Interviewer: What surface of the target does this binder cover?

Designer: A mostly helical face of the flagellar protein FliS from Thermodesulfobacteriales, where nonpolar side chains are bordered by charged and polar ones. The binder, a 76-residue minibinder, meets it mainly with its second and third helices. Every structure and binding effect here is computed, not measured.

Interviewer: The target sequence is: MYNAALNAYRKNAVTTVEDPQKIVKLLFEEAIKELSLTKNFFDEPLKRGKHLGRAIALVGELQAGVNLEKGGEAAEFLYGLYGAIIRELSQLNGNYKQAEEVIERSIRYLSELKRIWVEQVLNLPSQEKTKPSQASERLAVNAG

The starting binder, our first baseline, is: MSVEELIEKLERYAERQIELEKRGKAKSPKSGEEWKRMARSAKKRAKYPDESSFDYSQLYLAIALALRILERLLEE

Designer: Substitutions are always in the binder, and the residues they touch are the target's unless I say otherwise.

Interviewer: In helix 3, binder D55 hydrogen-bonds to N67 and forms a salt bridge with K70. Does D55->Y make the binder stickier?

Designer: No, it is predicted to be less sticky, and it has no reliable pose. Tyrosine probably suits this polar spot poorly, adding bulk and removing the charge that pairs with K70.

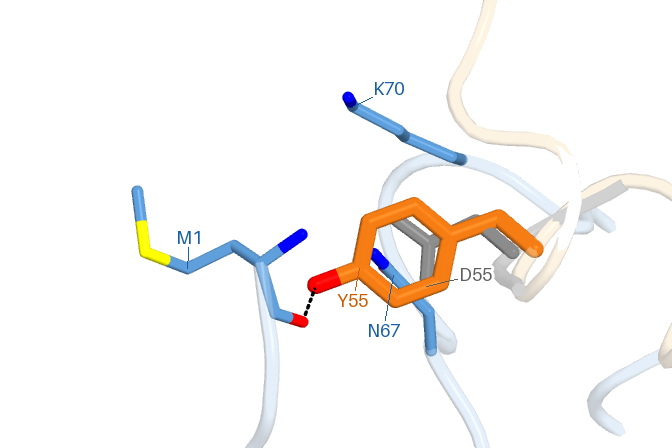
D55->Y near target N67 and K70, with the old side chain gray, the new one orange and target residues blue. These views use one predicted model apiece and draw its polar contacts as dashes; the description keeps to bonds found in a majority of the models.

Interviewer: Binder A42, in helix 2, has no steady contact, while L61, in helix 3, rests against L78, L113, I116 and W117. What do A42->K and L61->M together do to affinity?

Designer: They sharply reduce predicted affinity, leaving the pose uncertain. Flexible methionine may fill that nonpolar pocket less well than leucine, but the lysine could equally be responsible.

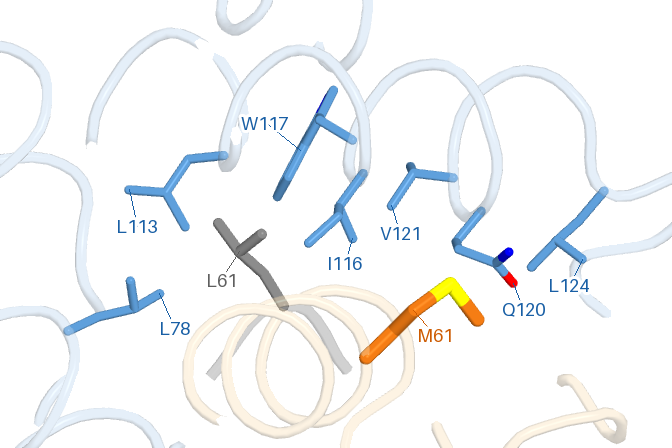
L61->M among target L78, L113, I116 and W117.

Interviewer: Binder R37 forms a salt bridge with E73, and I63 touches A74. Do R37->K and I63->E disrupt or promote association?

Designer: Predicted association is badly disrupted, with no dependable pose. Lysine keeps the positive charge, so I suspect the glutamate, which replaces a nonpolar contact with a charge. The two effects can't be separated, though.

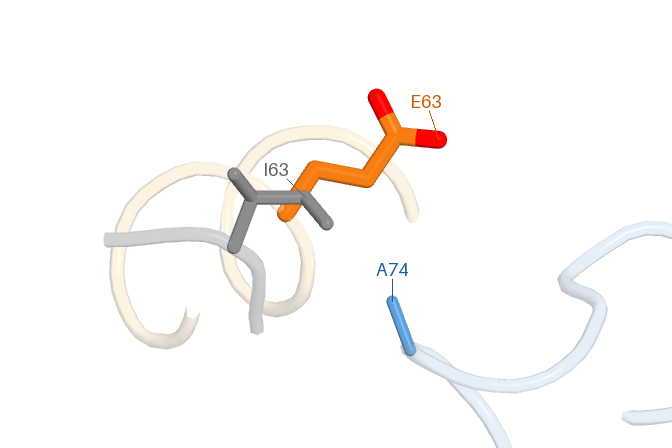
I63->E beside target A74.

Interviewer: Binder M38, in helix 2, lies against E73, A74 and F77, with a backbone hydrogen bond to E73. R72, in helix 3, has no steady contact. How does the variant with M38->I and R72->E fare?

Designer: It fares far better in the prediction and becomes the baseline. I38 keeps the same neighbors without that hydrogen bond, E72 reaches S133 and S136, and binder S41 gains a hydrogen bond to the backbone of A74. The stiffer isoleucine may fit this patch more snugly, or the glutamate may help engage the target's tail; neither earns the credit alone.

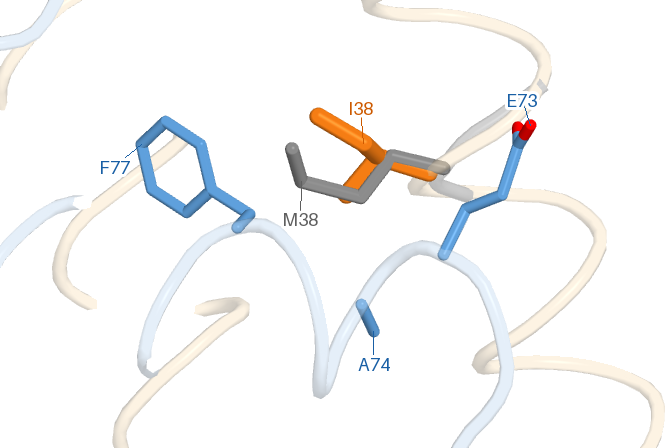
M38->I with target E73, A74 and F77, the old binder laid onto the new pose.

Interviewer: Binder S57 hydrogen-bonds to Q21 and touches W117 and V121, while I69 contacts F77, L139 and A140. Do S57->L and I69->V improve or worsen binding?

Designer: They greatly worsen predicted binding, and no trustworthy pose emerges. Leucine gives up a hydroxyl and valine shortens a nonpolar contact, but which matters is unclear.

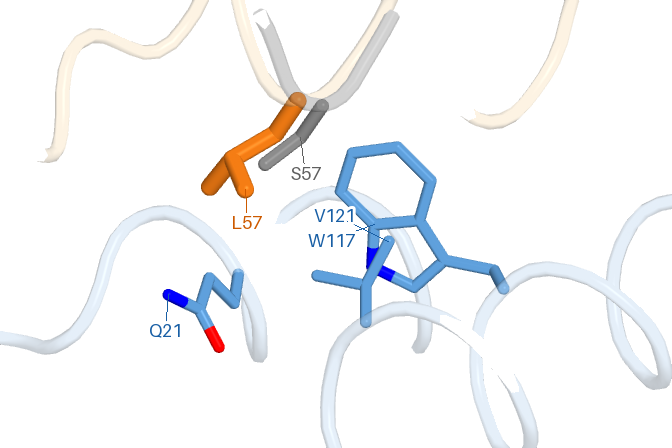
S57->L near target Q21, W117 and V121.

Interviewer: Binder A66 sits against F77, and E76, at the chain's end, has no steady partner. Is the variant with A66->L and E76->K worse or better at binding?

Designer: Far worse, as modelled. L66 touches A74 as well as F77, and K76 finds no partner. Despite some new contacts elsewhere, binder W35 and I38 both lose F77, so the larger leucine may be crowding helix 2 away from that ring.

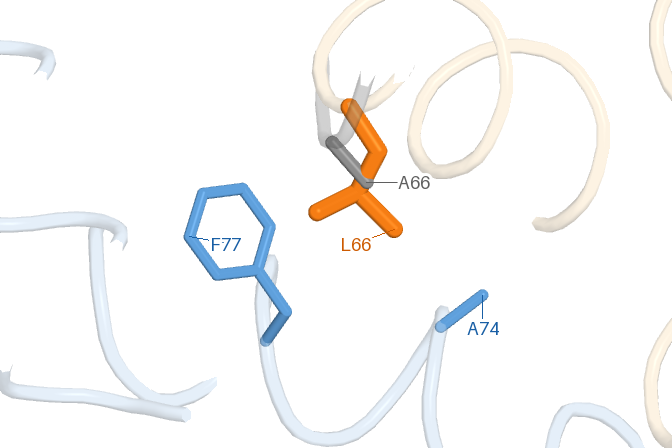
A66->L beside target A74 and F77.

Interviewer: Binder I38 covers E73, A74 and F77, and A66 touches F77. Do I38->A and A66->P make the binder stickier?

Designer: No, it is expected to be much less sticky, and its placement is uncertain. Alanine removes most of a packing side chain, and proline tends to break a helix. Either could be enough.

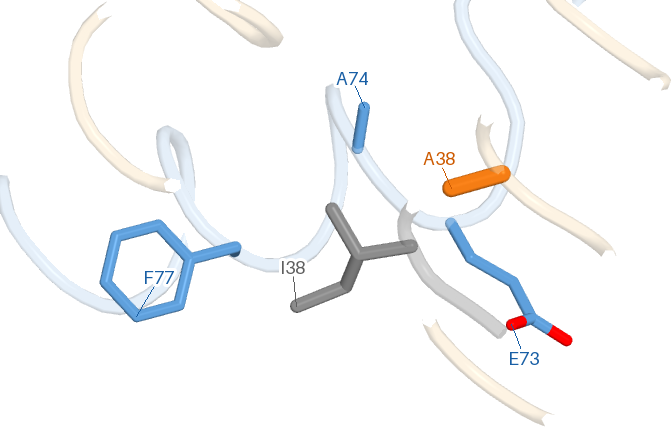
I38->A near target E73, A74 and F77.

Interviewer: In helix 3, binder L65 contacts L81, L113 and I116. What does L65->F do to affinity?

Designer: It raises predicted affinity, and this variant is the new baseline. F65 keeps those partners and adds F77, Y109 and E112. The pocket apparently has room that leucine leaves empty, with aromatic walls that suit another ring.

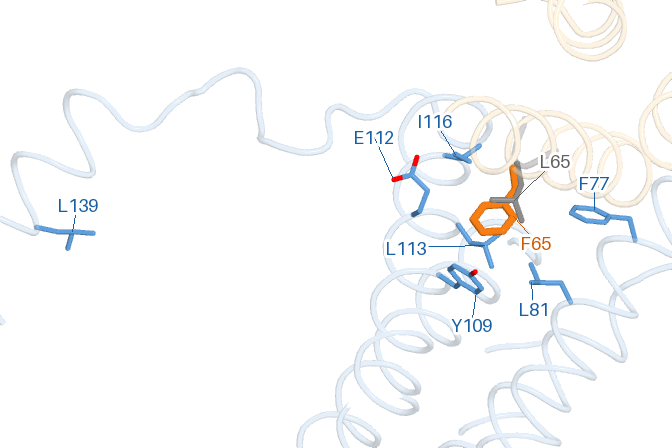
L65->F among target F77, L81, Y109, E112, L113 and I116.

Interviewer: Binder P29 lies in a loop, without a steady target contact. Does P29->M disrupt or promote association?

Designer: It severely disrupts computed association. M29 touches N142 in the target's tail, which doesn't explain the drop. Proline's rigidity may be holding the binder's loop in a useful shape.

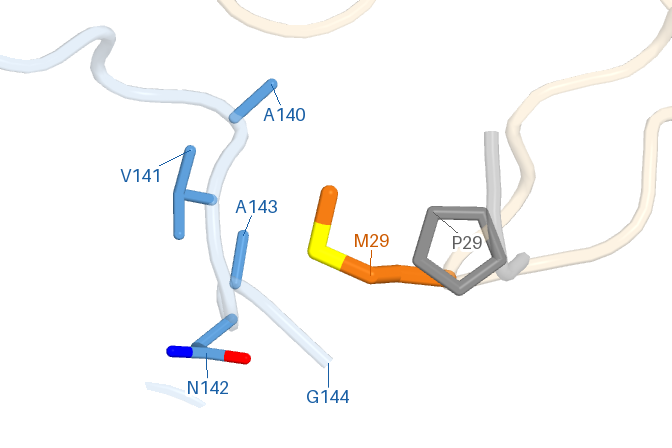
P29->M near target V141, N142 and A143, the old binder laid onto the new pose.

Interviewer: Binder E51, in a loop, only grazes K70, while R68, in helix 3, forms a salt bridge with E112. How does the variant with E51->D and R68->H fare?

Designer: About equally in the prediction, so the baseline stands. D51 has no steady contact, and H68 still touches E112 but without the salt bridge. That charge pair may be worth little, perhaps because arginine also sits near the target's positive R115.

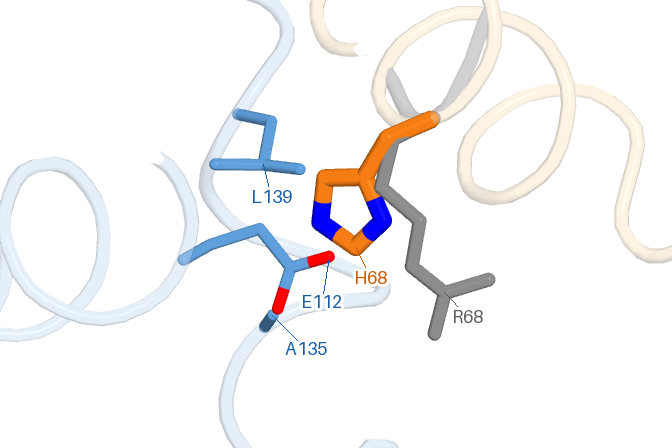
R68->H near target E112, A135 and L139, the old binder laid onto the new pose.

Interviewer: Neither binder P49, in a loop, nor L67, in helix 3, steadily touches the target. Do P49->M and L67->V improve or worsen binding?

Designer: They improve predicted binding, and both enter the baseline. M49 lies against K70, while binder R45 trades its packing there for a hydrogen bond to the backbone of E69. Methionine may cover the nonpolar stem of the lysine. V67 still makes no steady contact, but it could help through the binder's fold.

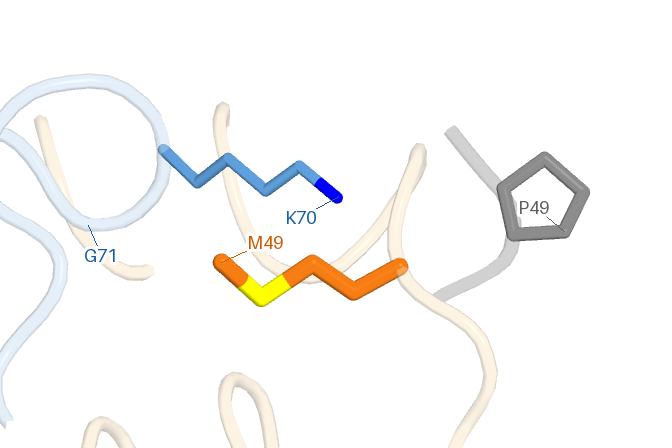
P49->M beside target K70 and G71.

Interviewer: Binder L59, in helix 3, just brushes G71 and A74. Is the L59->V variant worse or better at binding?

Designer: Their predicted binding is comparable, so leucine stays. V59 settles against G71, while binder I69 loses F77. This position seems peripheral enough to accept either side chain.

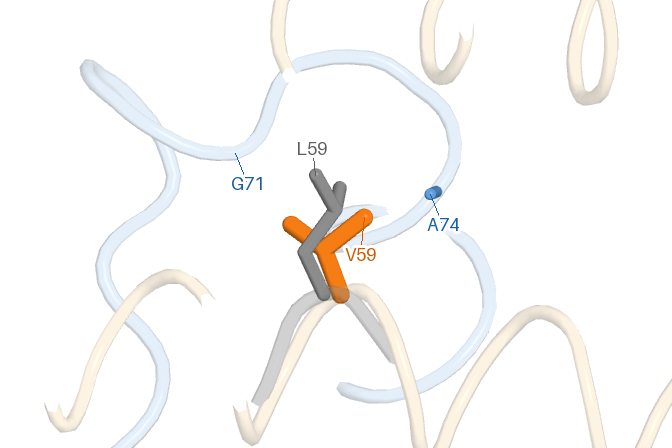
L59->V near target G71 and A74.

Interviewer: At the start of helix 3, binder F54 touches P20, Q21, V24, G65 and W117. Does F54->I make the binder stickier?

Designer: No, it is modelled as about equally sticky and isn't kept. I54 retains P20, Q21 and W117. Binder D55 and Q58 lose their hydrogen bonds, but the backbone at binder S52 and S53 now bonds to Q21, which may compensate.

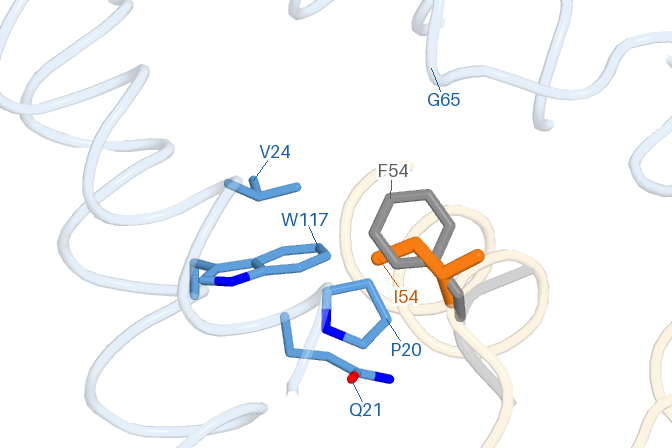
F54->I among target P20, Q21, V24, G65 and W117.

Interviewer: Starting again from F54 and those same partners, what does F54->V do to affinity?

Designer: It leaves predicted affinity about where it is, and the baseline holds. V54 touches only P20 and W117, and the same backbone bonds to Q21 appear. A smaller nonpolar residue seems sufficient, perhaps because the neighboring binder loop adjusts.

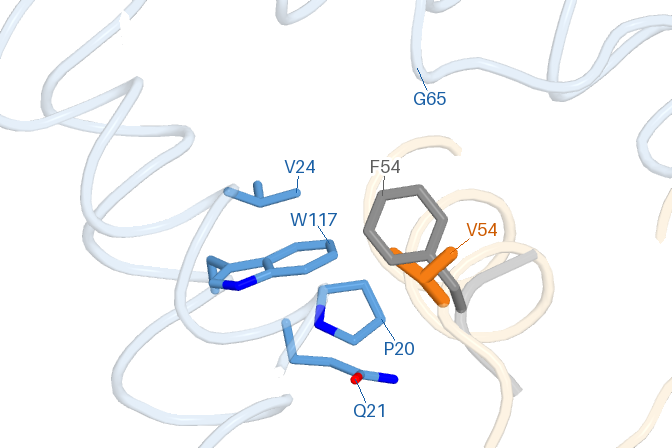
F54->V among target P20, Q21, V24, G65 and W117.

Interviewer: Binder S57 still hydrogen-bonds to Q21 and touches W117 and V121. Does S57->F disrupt or promote association?

Designer: Neither; predicted association is essentially unaffected, and serine stays. F57 lies against all of those residues, perhaps making up for the lost hydrogen bond with packing. So neither bulk nor a missing hydroxyl here readily explains the earlier result for S57->L with I69->V, which casts more suspicion on the valine.

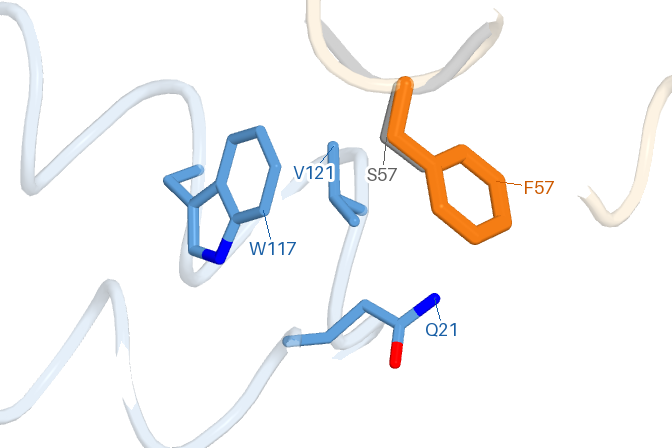
S57->F beside target Q21, W117 and V121.

Interviewer: Binder I38 contacts E73, A74 and F77, and A62, in helix 3, contacts A74 and L78. How does the variant with I38->V and A62->L fare?

Designer: It is predicted to fare worse than the baseline. V38 keeps only F77. L62 in the binder adds F77, but binder L61, I63 and I69 lose L78, A74 and F77 respectively. Leucine may prop the helix away from the surface, though the shorter valine could also contribute.

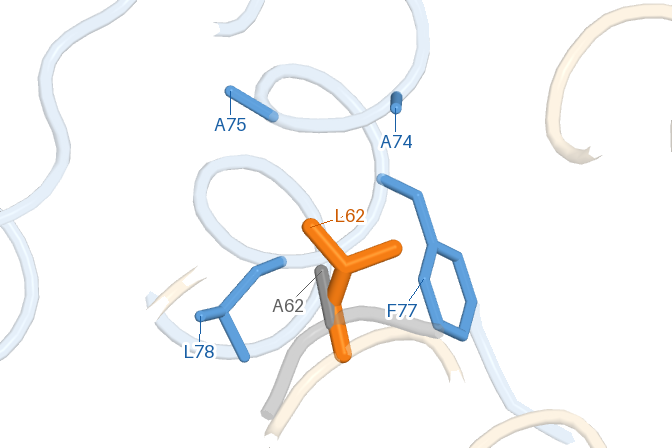
A62->L among target A74, A75, F77 and L78.

Interviewer: Binder S41, in helix 2, hydrogen-bonds to the backbone of E73, and A62 rests on A74 and L78. Do S41->A and A62->E improve or worsen binding?

Designer: They worsen computed binding by a wide margin. A41 has no steady contact, and binder E62 lies among A74, A75 and L78, while binder R45 loses its bond to E69. A charge in such nonpolar surroundings is probably costly, and the lost serine bond may add to that.

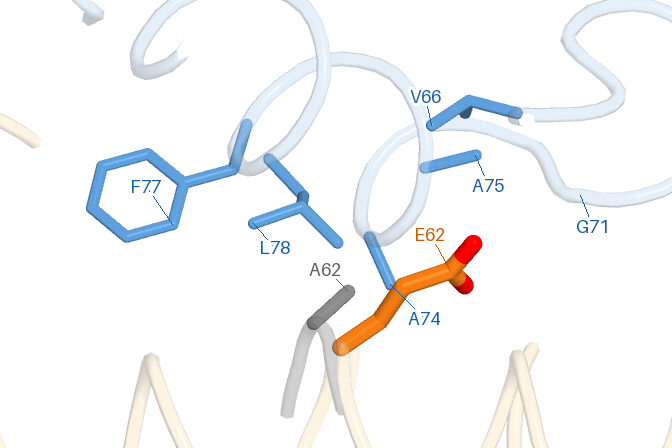
A62->E among target A74, A75 and L78.

Interviewer: Binder W35, in helix 2, leans on F77, and S57 contacts Q21, W117 and V121. Is the variant with W35->R and S57->T worse or better at binding?

Designer: Much worse, by prediction. R35 hardly reaches F77, and binder K30 loses it too. T57 keeps W117 and V121 but drops the bond to Q21. Since phenylalanine at 57 does without that bond, I suspect the loss of tryptophan, although threonine isn't cleared.

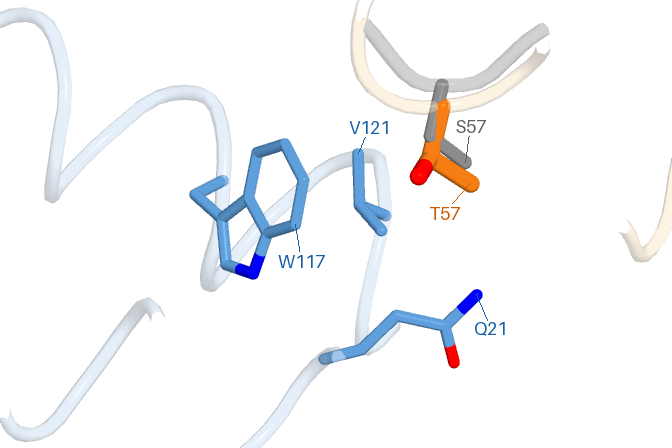
S57->T near target Q21, W117 and V121.

Interviewer: In helix 3, binder Q58 touches W117 and hydrogen-bonds to the backbone of G65. Does Q58->L make the binder stickier?

Designer: No, it is expected to be about equally sticky, so glutamine stays. L58 keeps W117 but cannot form the hydrogen bond, and binder D55 loses its bond to N67. These polar links may add little, or leucine's nonpolar surface may offset them.

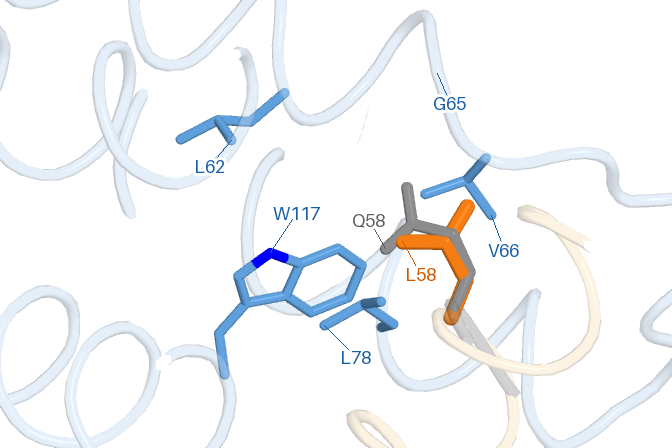
Q58->L near target G65, V66 and W117.

Interviewer: Which design comes out best overall?

Designer: The one carrying M38->I, P49->M, L65->F, L67->V and R72->E. It is predicted to bind far better than the start, with a confidently modelled interface.

Its sequence is: MSVEELIEKLERYAERQIELEKRGKAKSPKSGEEWKRIARSAKKRAKYMDESSFDYSQLYLAIAFAVRILEELLEE

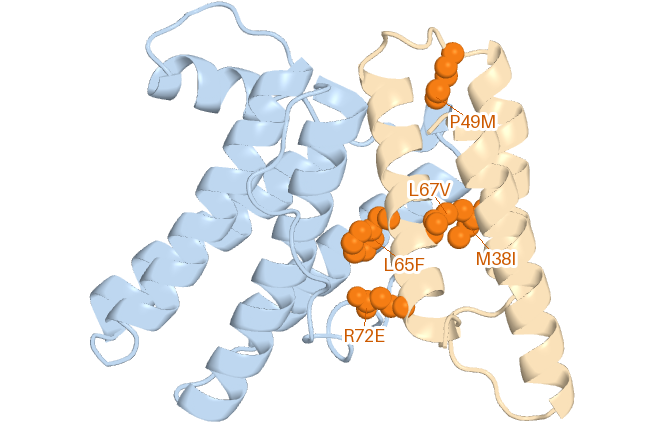
The final complex, with the target pale blue, the binder pale orange and the side chains that differ from the start as orange spheres.

Interviewer: What does this target want from a binder?

Designer: The predictions favor a closely fitted nonpolar core. Binder L61 sits among target L78, L113, I116 and W117, and an aromatic ring at binder 65 fills the adjoining pocket, the only gain traced to a single substitution. Binder W35, I38 and I69 surround target F77. Small side chains seem preferred at binder 62 and 66, and a nonpolar one at 63, though that evidence comes from paired substitutions.

At the rim, the predictions favor keeping binder D55 near target N67 and K70, and proline at binder 29. The best design also places binder M49 against target K70, with binder S41 and R45 bonding to the target's backbone. Binder 54, 58 and 59 accept the nonpolar alternatives tried, 57 accepts phenylalanine, and the salt bridge from 68 appears dispensable.

They argue against putting charge into the nonpolar core, placing proline within helix 3, and either crowding or stripping the side chains around target F77.